The binder covers a compact surface on which a greasy centre, made of valine, proline, leucine and aromatic side chains, is bordered by acidic residues. Much of it is loop, so the target's backbone is also exposed to hydrogen bonding. The target is a bacterial 4Fe-4S ferredoxin-type domain-containing protein; domains of this kind hold an iron-sulfur cluster through cysteines. The binder is an antibody Fv, with a heavy chain (HC) and a light chain (LC).

Everything here is computed: the structures are models, no design has been made or tested, and every statement about binding is a prediction.

Target sequence: MSLRKDDVFIAVELSDAVAGDPALGAKLDEVCPVGIFKGTESGADIVQENLDECVLCGLCYDAAPEGGVAVLKLYEDGAPLR

Starting Fv, HC then LC: VH: EVQLVESGGGLVQPGGSLRLSCAASEFTISDYWMSWVRQAPGKGLEWVSVIFKKGQTLYADSVKGRFTISRDNSKNTLYLQMNSLRAEDTGVYYCARTEKLTFDYWGQGTLVTVSS VL: DIQMTQSPSSLSASVGDRVTITCQASQDIVRRLNWYQQKPGKAPKLLIFDASNLQTGVPSRFSASGSGTDFTFTISSLQPEDIATYYCHQGLIYPWTFGQGTRLEIK

Residues are numbered sequentially along each chain, not by an antibody scheme. In the starting model, HC Trp33 and Phe52 cover target Val34 and Val55, while HC Lys54 and Gln56 reach the backbone near target Asp29 and Glu30. On the other side, LC Leu92 and its neighbours meet target Phe9, Leu56 and Tyr75. Each variant below is compared with the parent, the best design so far.

## HC W33F

This variant, with one edit in CDR-H1, performs on par with the parent in silico, and the parent is kept. Trp33 rests against target Val34 and Val55; Phe33 keeps Val34 but loses Val55. The smaller aromatic ring probably covers less of the greasy centre. New contacts from HC Gln56 to the Val31 backbone and from HC Lys100 to Glu53 may offset that loss.

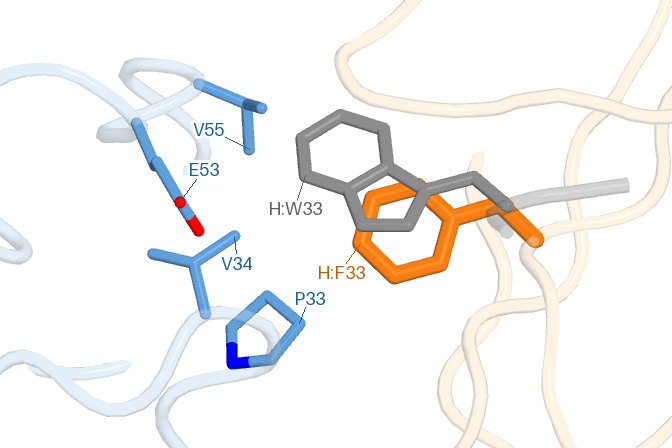
Close-up of HC W33F, with the old side chain in gray, the new one in orange and target Pro33, Val34, Glu53 and Val55 in blue. Throughout, dashed lines are the polar contacts of just the one model drawn; the description keeps to bonds found in a majority of the models.

## LC V30Y

The edit, in CDR-L1, is predicted to be advantageous, and the variant becomes the parent. Val30 touches only target Tyr75, whereas Tyr30 reaches both Phe9 and Tyr75. A likely reason is that a large aromatic side chain covers more of this aromatic corner than a small aliphatic one. HC Lys100 also gains a salt bridge with target Asp52.

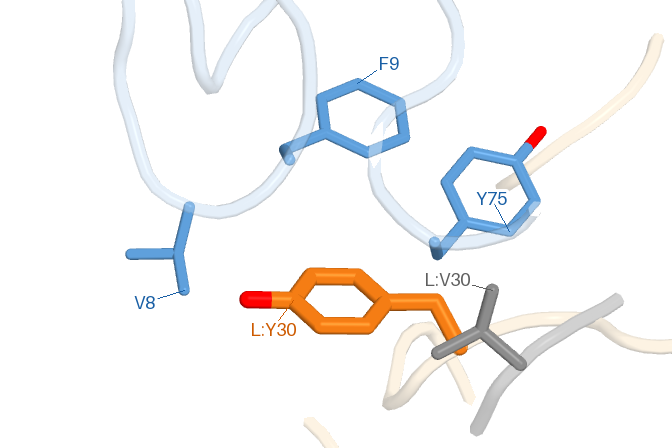
Close-up of LC V30Y beside target Val8, Phe9 and Tyr75.

## HC F52P + LC Y30F + LC L92R + LC W96R

Together these four edits are predicted to be severely damaging, so the parent stands. In the parent, HC Phe52 lies against target Pro33, Val34 and Val55, LC Tyr30 against Phe9 and Tyr75, LC Leu92 against Phe9, Leu56 and Tyr75, and LC Trp96 against Val55. The variant's model gives no reliable placement for the replacements. Putting two positive charges where greasy side chains sat is a plausible problem, but the edits cannot be judged separately.

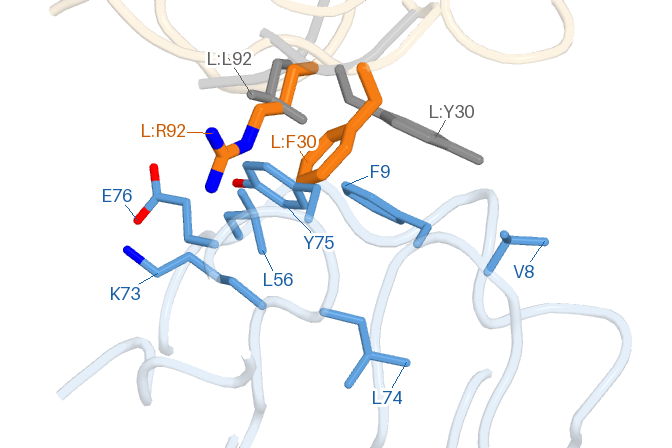
Close-up of LC L92R and LC Y30F, the variant laid onto the earlier design's pose, with target Val8, Phe9, Leu56, Lys73, Leu74, Tyr75 and Glu76.

## HC K100P

This CDR-H3 edit is predicted to be tolerated, with no real change in rank, and the parent remains. Lys100 forms a salt bridge with target Asp52 and lies along Glu53; Pro100 has no lasting contact with the target. Losing a charge pair at so little predicted cost suggests that this one contributes little here.

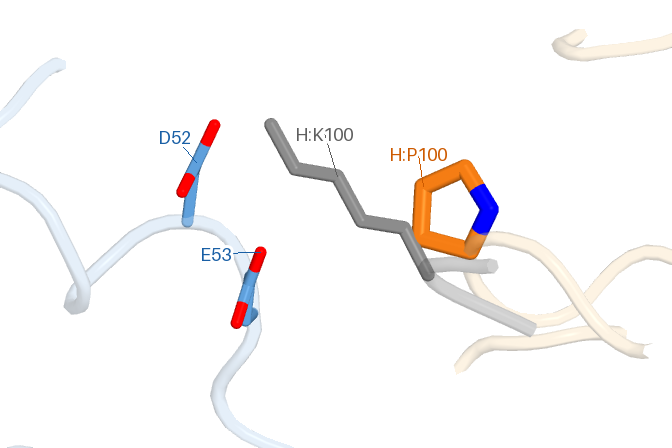
Close-up of HC K100P near target Asp52 and Glu53.

## LC R32Y

The variant underperforms the parent in silico and is not carried forward. Arg32, in CDR-L1, touches target Phe9 and hydrogen-bonds to the backbone of Asp52. Tyr32 keeps Phe9 but not the hydrogen bond, and neighbouring LC Tyr30 loses its own contact with Phe9. The likely cost is a positive, polar side chain given up beside an acidic stretch.

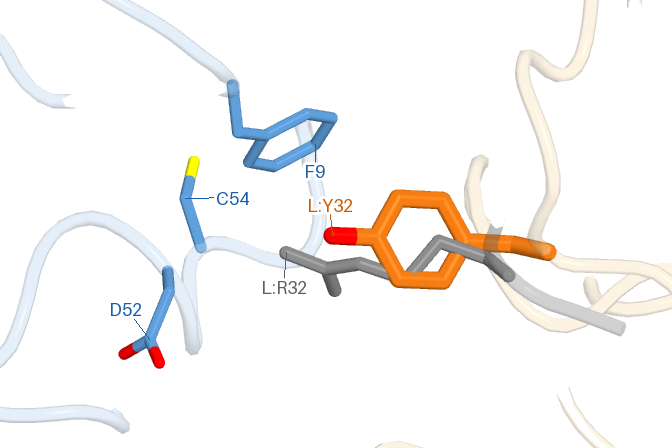
Close-up of LC R32Y with target Phe9, Asp52 and Cys54.

## HC K53Y + HC L101K + LC R31Y + LC Y94Q

This four-edit variant outperforms the parent in silico, and all four edits enter the new parent. HC Leu101 lies on target Val55; Lys101 instead hydrogen-bonds to the backbone of Asp52 and Cys54 and lies along Glu53. LC Tyr31 gains a hydrogen bond to Asp52. LC Gln94, replacing a tyrosine with no steady contact, covers Val55, pairs with its backbone and reaches the Leu56 backbone through its side chain. HC Tyr53 only grazes Pro33.

There are losses too, including the salt bridges of HC Lys54 with Asp29 and HC Lys100 with Asp52. A positive side chain among acidic residues is a reasonable part of the explanation, but no single edit can claim the gain.

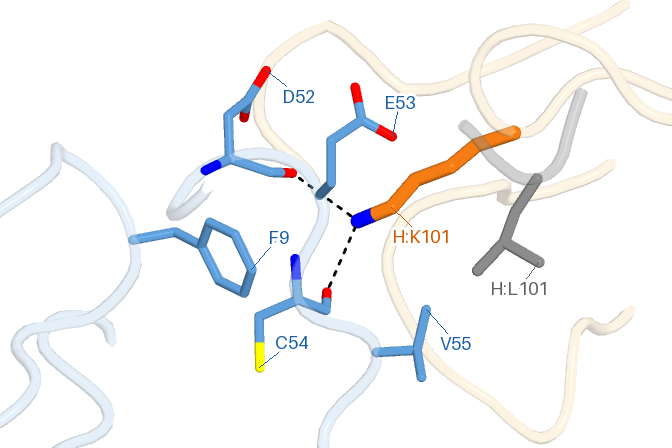
Close-up of HC L101K with target Phe9, Asp52, Glu53, Cys54 and Val55.

## HC F52H + HC K101F + LC Y30F + LC R32G

The combination is expected to reduce affinity greatly, and the parent is retained. HC Phe52 covers target Pro33, HC Lys101 holds the Asp52 and Cys54 backbone, LC Tyr30 hydrogen-bonds to the Val8 backbone, and LC Arg32 forms salt bridges with Asp52 and Glu53. None of the new residues is placed reliably. Removing two positive charges from an acidic area may well hurt, though the four effects remain tangled.

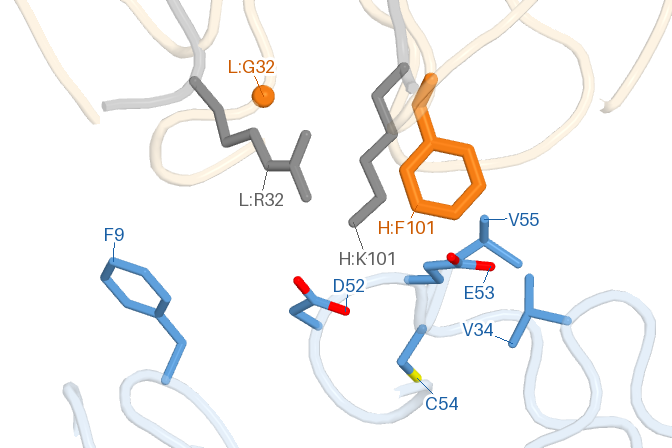
Close-up of HC K101F and LC R32G with target Phe9, Val34, Asp52, Glu53, Cys54 and Val55.

## LC L92M

A large predicted loss follows from this single CDR-L3 edit, and the parent is unchanged. Yet Met92 still touches target Phe9, just as Leu92 does. The visible difference is next door, where LC Ile93 leaves Val55 and meets Tyr75. That shift hardly accounts for so large a drop, so the contacts leave the result mostly unexplained.

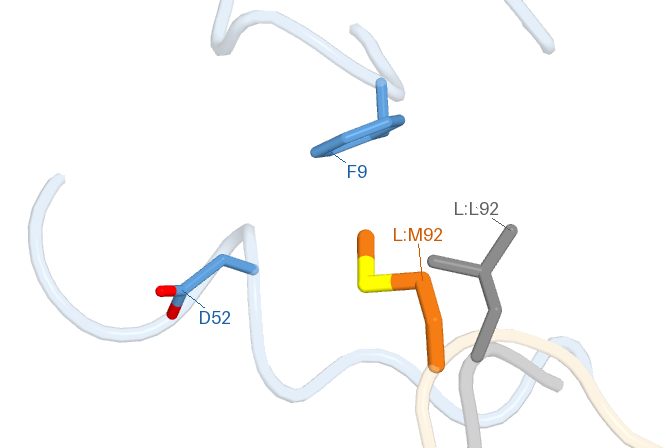
Close-up of LC L92M with target Phe9 and Asp52.

## HC K54R

The edit, in CDR-H2, is expected to enhance affinity, and the variant becomes the parent. Lys54 hydrogen-bonds to the backbone of target Asp29 and Cys32 and touches Pro33. Arg54 keeps both hydrogen bonds and adds a salt bridge with Asp29, while the Pro33 contact goes. Both side chains are positive, but arginine offers more hydrogen-bonding groups, which probably helps it serve backbone and acid together.

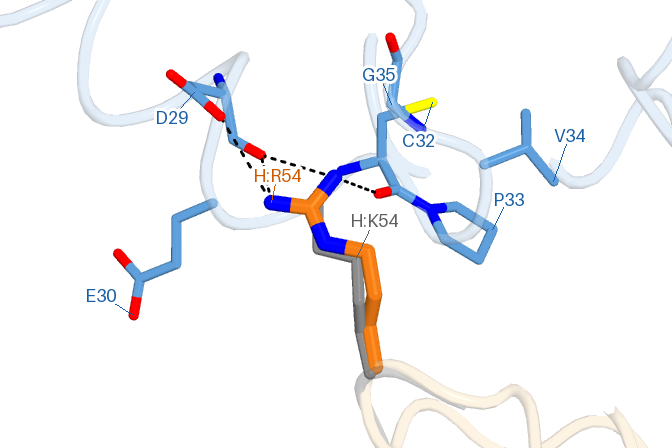
Close-up of HC K54R with target Asp29, Glu30, Cys32, Pro33, Val34 and Gly35.

## LC L92M, on the new parent

Retested beside HC Arg54, the edit is again predicted to be strongly damaging, and the parent holds. Met92 keeps target Phe9, and HC Lys101 even gains a hydrogen bond to the Glu53 backbone. LC Ile93 again loses Val55. The repeat makes the preference for leucine more consistent, but the contacts still do not explain its size.

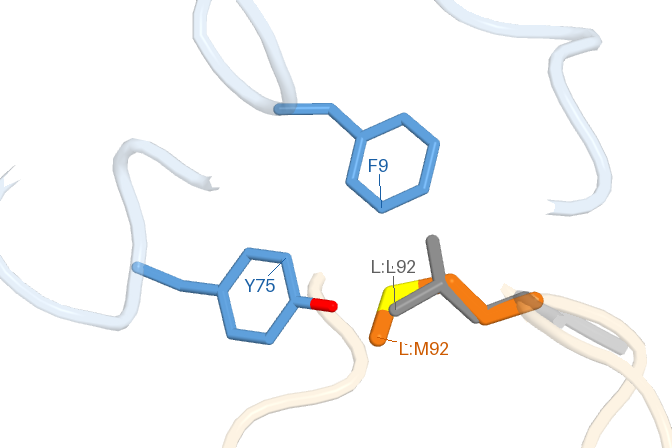
Close-up of LC L92M with target Phe9 and Tyr75.

## HC F52Y

On its own, this edit brings a large predicted loss, and the parent is kept. Phe52 sits against target Pro33 and Val55; the model finds no dependable position for Tyr52. The change adds one hydroxyl to the ring, so a polar group in a greasy setting is the likeliest culprit, though without a trusted pose this stays tentative.

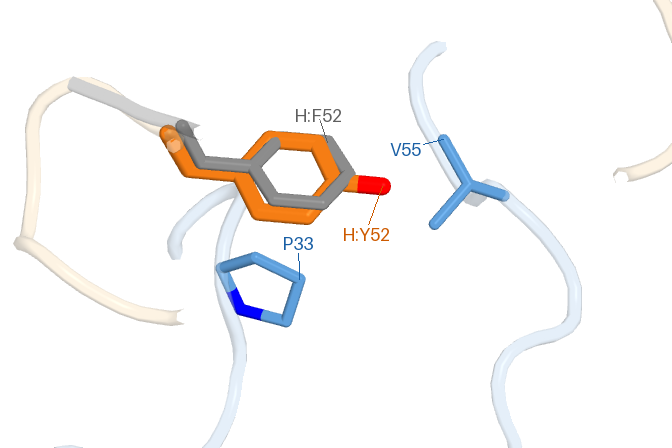
Close-up of HC F52Y with target Pro33 and Val55.

## LC Y30V

Returning this position to valine gives a variant that underperforms in silico, so Tyr30 stays in the parent. Tyr30 hydrogen-bonds to the backbone of target Val8 and covers Val8, Phe9 and Tyr75. Val30 retains only Phe9 and Tyr75. Its smaller side chain, with no hydroxyl, is a fair explanation. LC Ile93 and Gln94 also lose Val55, while several neighbours pick up new contacts.

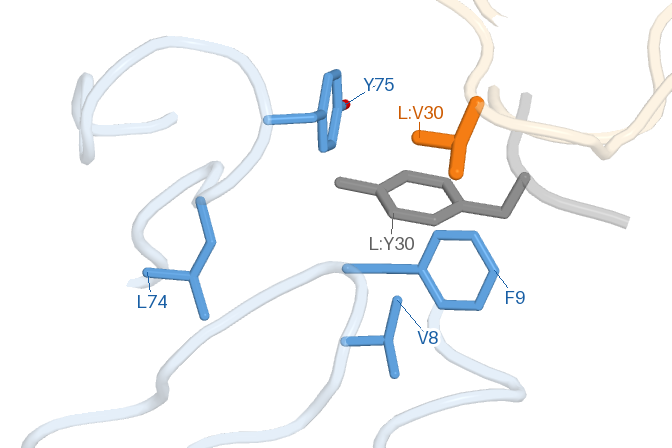
Close-up of LC Y30V with target Val8, Phe9, Leu74 and Tyr75.

## HC Y53N + HC R54K + LC Y30V + LC Y31I

These edits together are predicted to be highly damaging; none is adopted. HC Lys54 keeps backbone hydrogen bonds to target Asp29 and Cys32 and adds Glu30, but lacks Arg54's salt bridge with Asp29. LC Val30 and Ile31 have no steady contact, where Tyr30 held Val8, Phe9 and Tyr75 and Tyr31 lightly met Asp52. HC Asn53 replaces a tyrosine that was itself only marginally engaged. Lost aromatic cover on the light chain may contribute, but the shares are unknown.

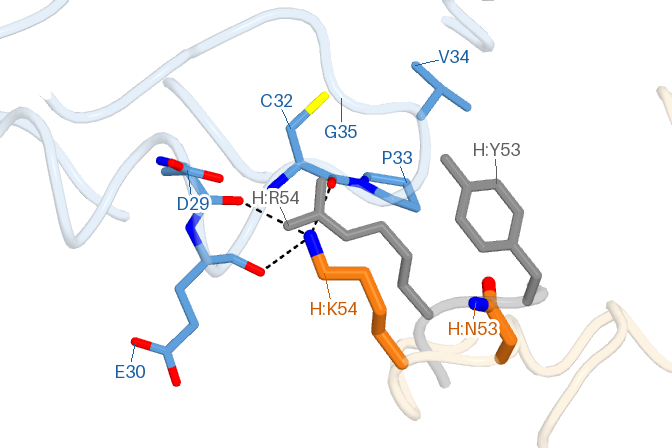
Close-up of HC R54K and HC Y53N with target Asp29, Glu30, Cys32, Pro33, Val34 and Gly35.

## HC F52Y + HC K101T + LC L92I + LC Q94K

The variant falls far below the parent in silico, which therefore remains. HC Tyr52 keeps target Pro33 but loses Val55. HC Thr101 gives up the backbone hydrogen bonds to Asp52 and Cys54, LC Lys94 gives up the one to Leu56, and LC Ile92 touches both Phe9 and Leu56. Replacing Lys101 with a short, uncharged side chain probably weakens the hold on the acidic stretch, but the loss belongs to the set.

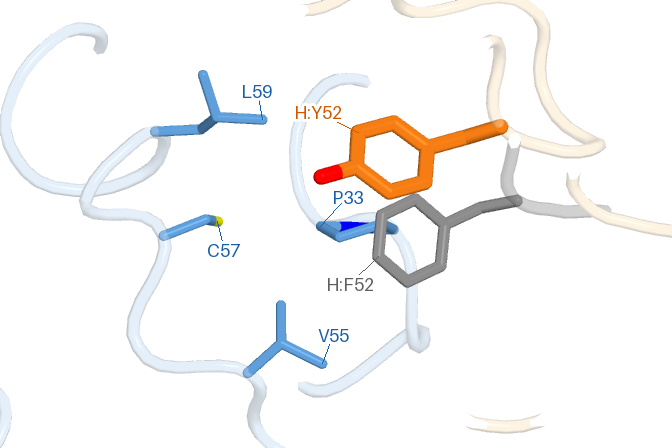
Close-up of HC F52Y with target Pro33, Val55, Cys57 and Leu59.

## HC W33F, on the later parent

Here the edit is predicted to cause a large loss, and Trp33 is retained. As in the first test, Phe33 keeps target Val34 and loses Val55. This time LC Ile93 and Gln94 also lose Val55, and no new contact compensates. The same substitution can thus be neutral in one background and costly in another, perhaps because more of the later interface depends on Val55.

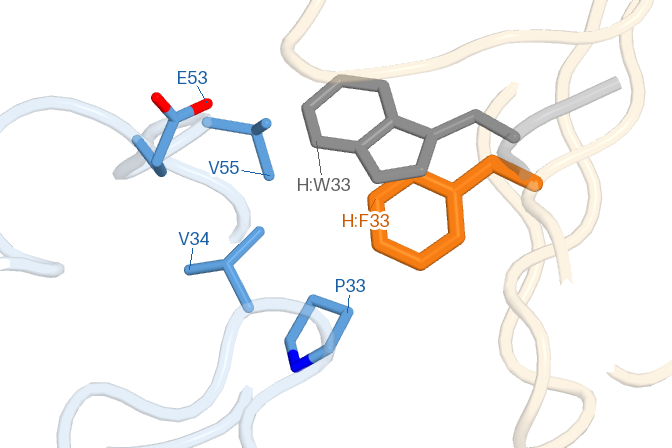
Close-up of HC W33F with target Pro33, Val34, Glu53 and Val55.

## The final design

The best design is the parent left standing: the start plus LC V30Y, HC K53Y, HC L101K, LC R31Y, LC Y94Q and HC K54R. It is predicted to bind far better than the start.

Final Fv, HC then LC: VH: EVQLVESGGGLVQPGGSLRLSCAASEFTISDYWMSWVRQAPGKGLEWVSVIFYRGQTLYADSVKGRFTISRDNSKNTLYLQMNSLRAEDTGVYYCARTEKKTFDYWGQGTLVTVSS VL: DIQMTQSPSSLSASVGDRVTITCQASQDIYYRLNWYQQKPGKAPKLLIFDASNLQTGVPSRFSASGSGTDFTFTISSLQPEDIATYYCHQGLIQPWTFGQGTRLEIK

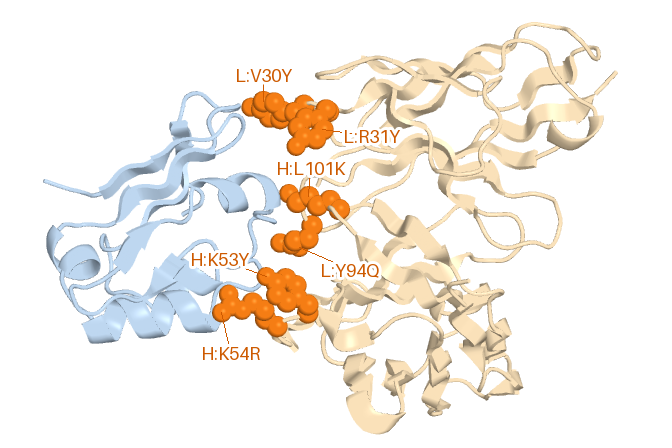
The whole final complex, target in pale blue and binder in pale orange, with the side chains that differ from the start as orange spheres.

## What this target wants from a binder

The predictions favor a greasy core with charged and polar edges. At the core, keep HC Phe52 against target Pro33 and Val55: tyrosine fails there even alone. Keep HC Trp33 as well, since phenylalanine passes early but not in the later design. LC Leu92 should stay leucine; methionine fails twice, for reasons the contacts do not reveal.

LC position 30 favors tyrosine over valine, in line with its reach across Val8, Phe9 and Tyr75. Around the acidic rim, HC position 54 favors arginine over lysine, and LC position 32 favors arginine over tyrosine. HC Lys101 and LC Gln94 look useful for holding the target's backbone, but they were only ever changed in company, so that advice is provisional. HC position 100 appears free to vary, at least in the early background where it was tested.

Avoid trimming the aromatic side chains that cover the core, or removing positive charge that meets Asp29, Asp52 or Glu53. Be wary, too, of carrying a "neutral" verdict from one parent to the next.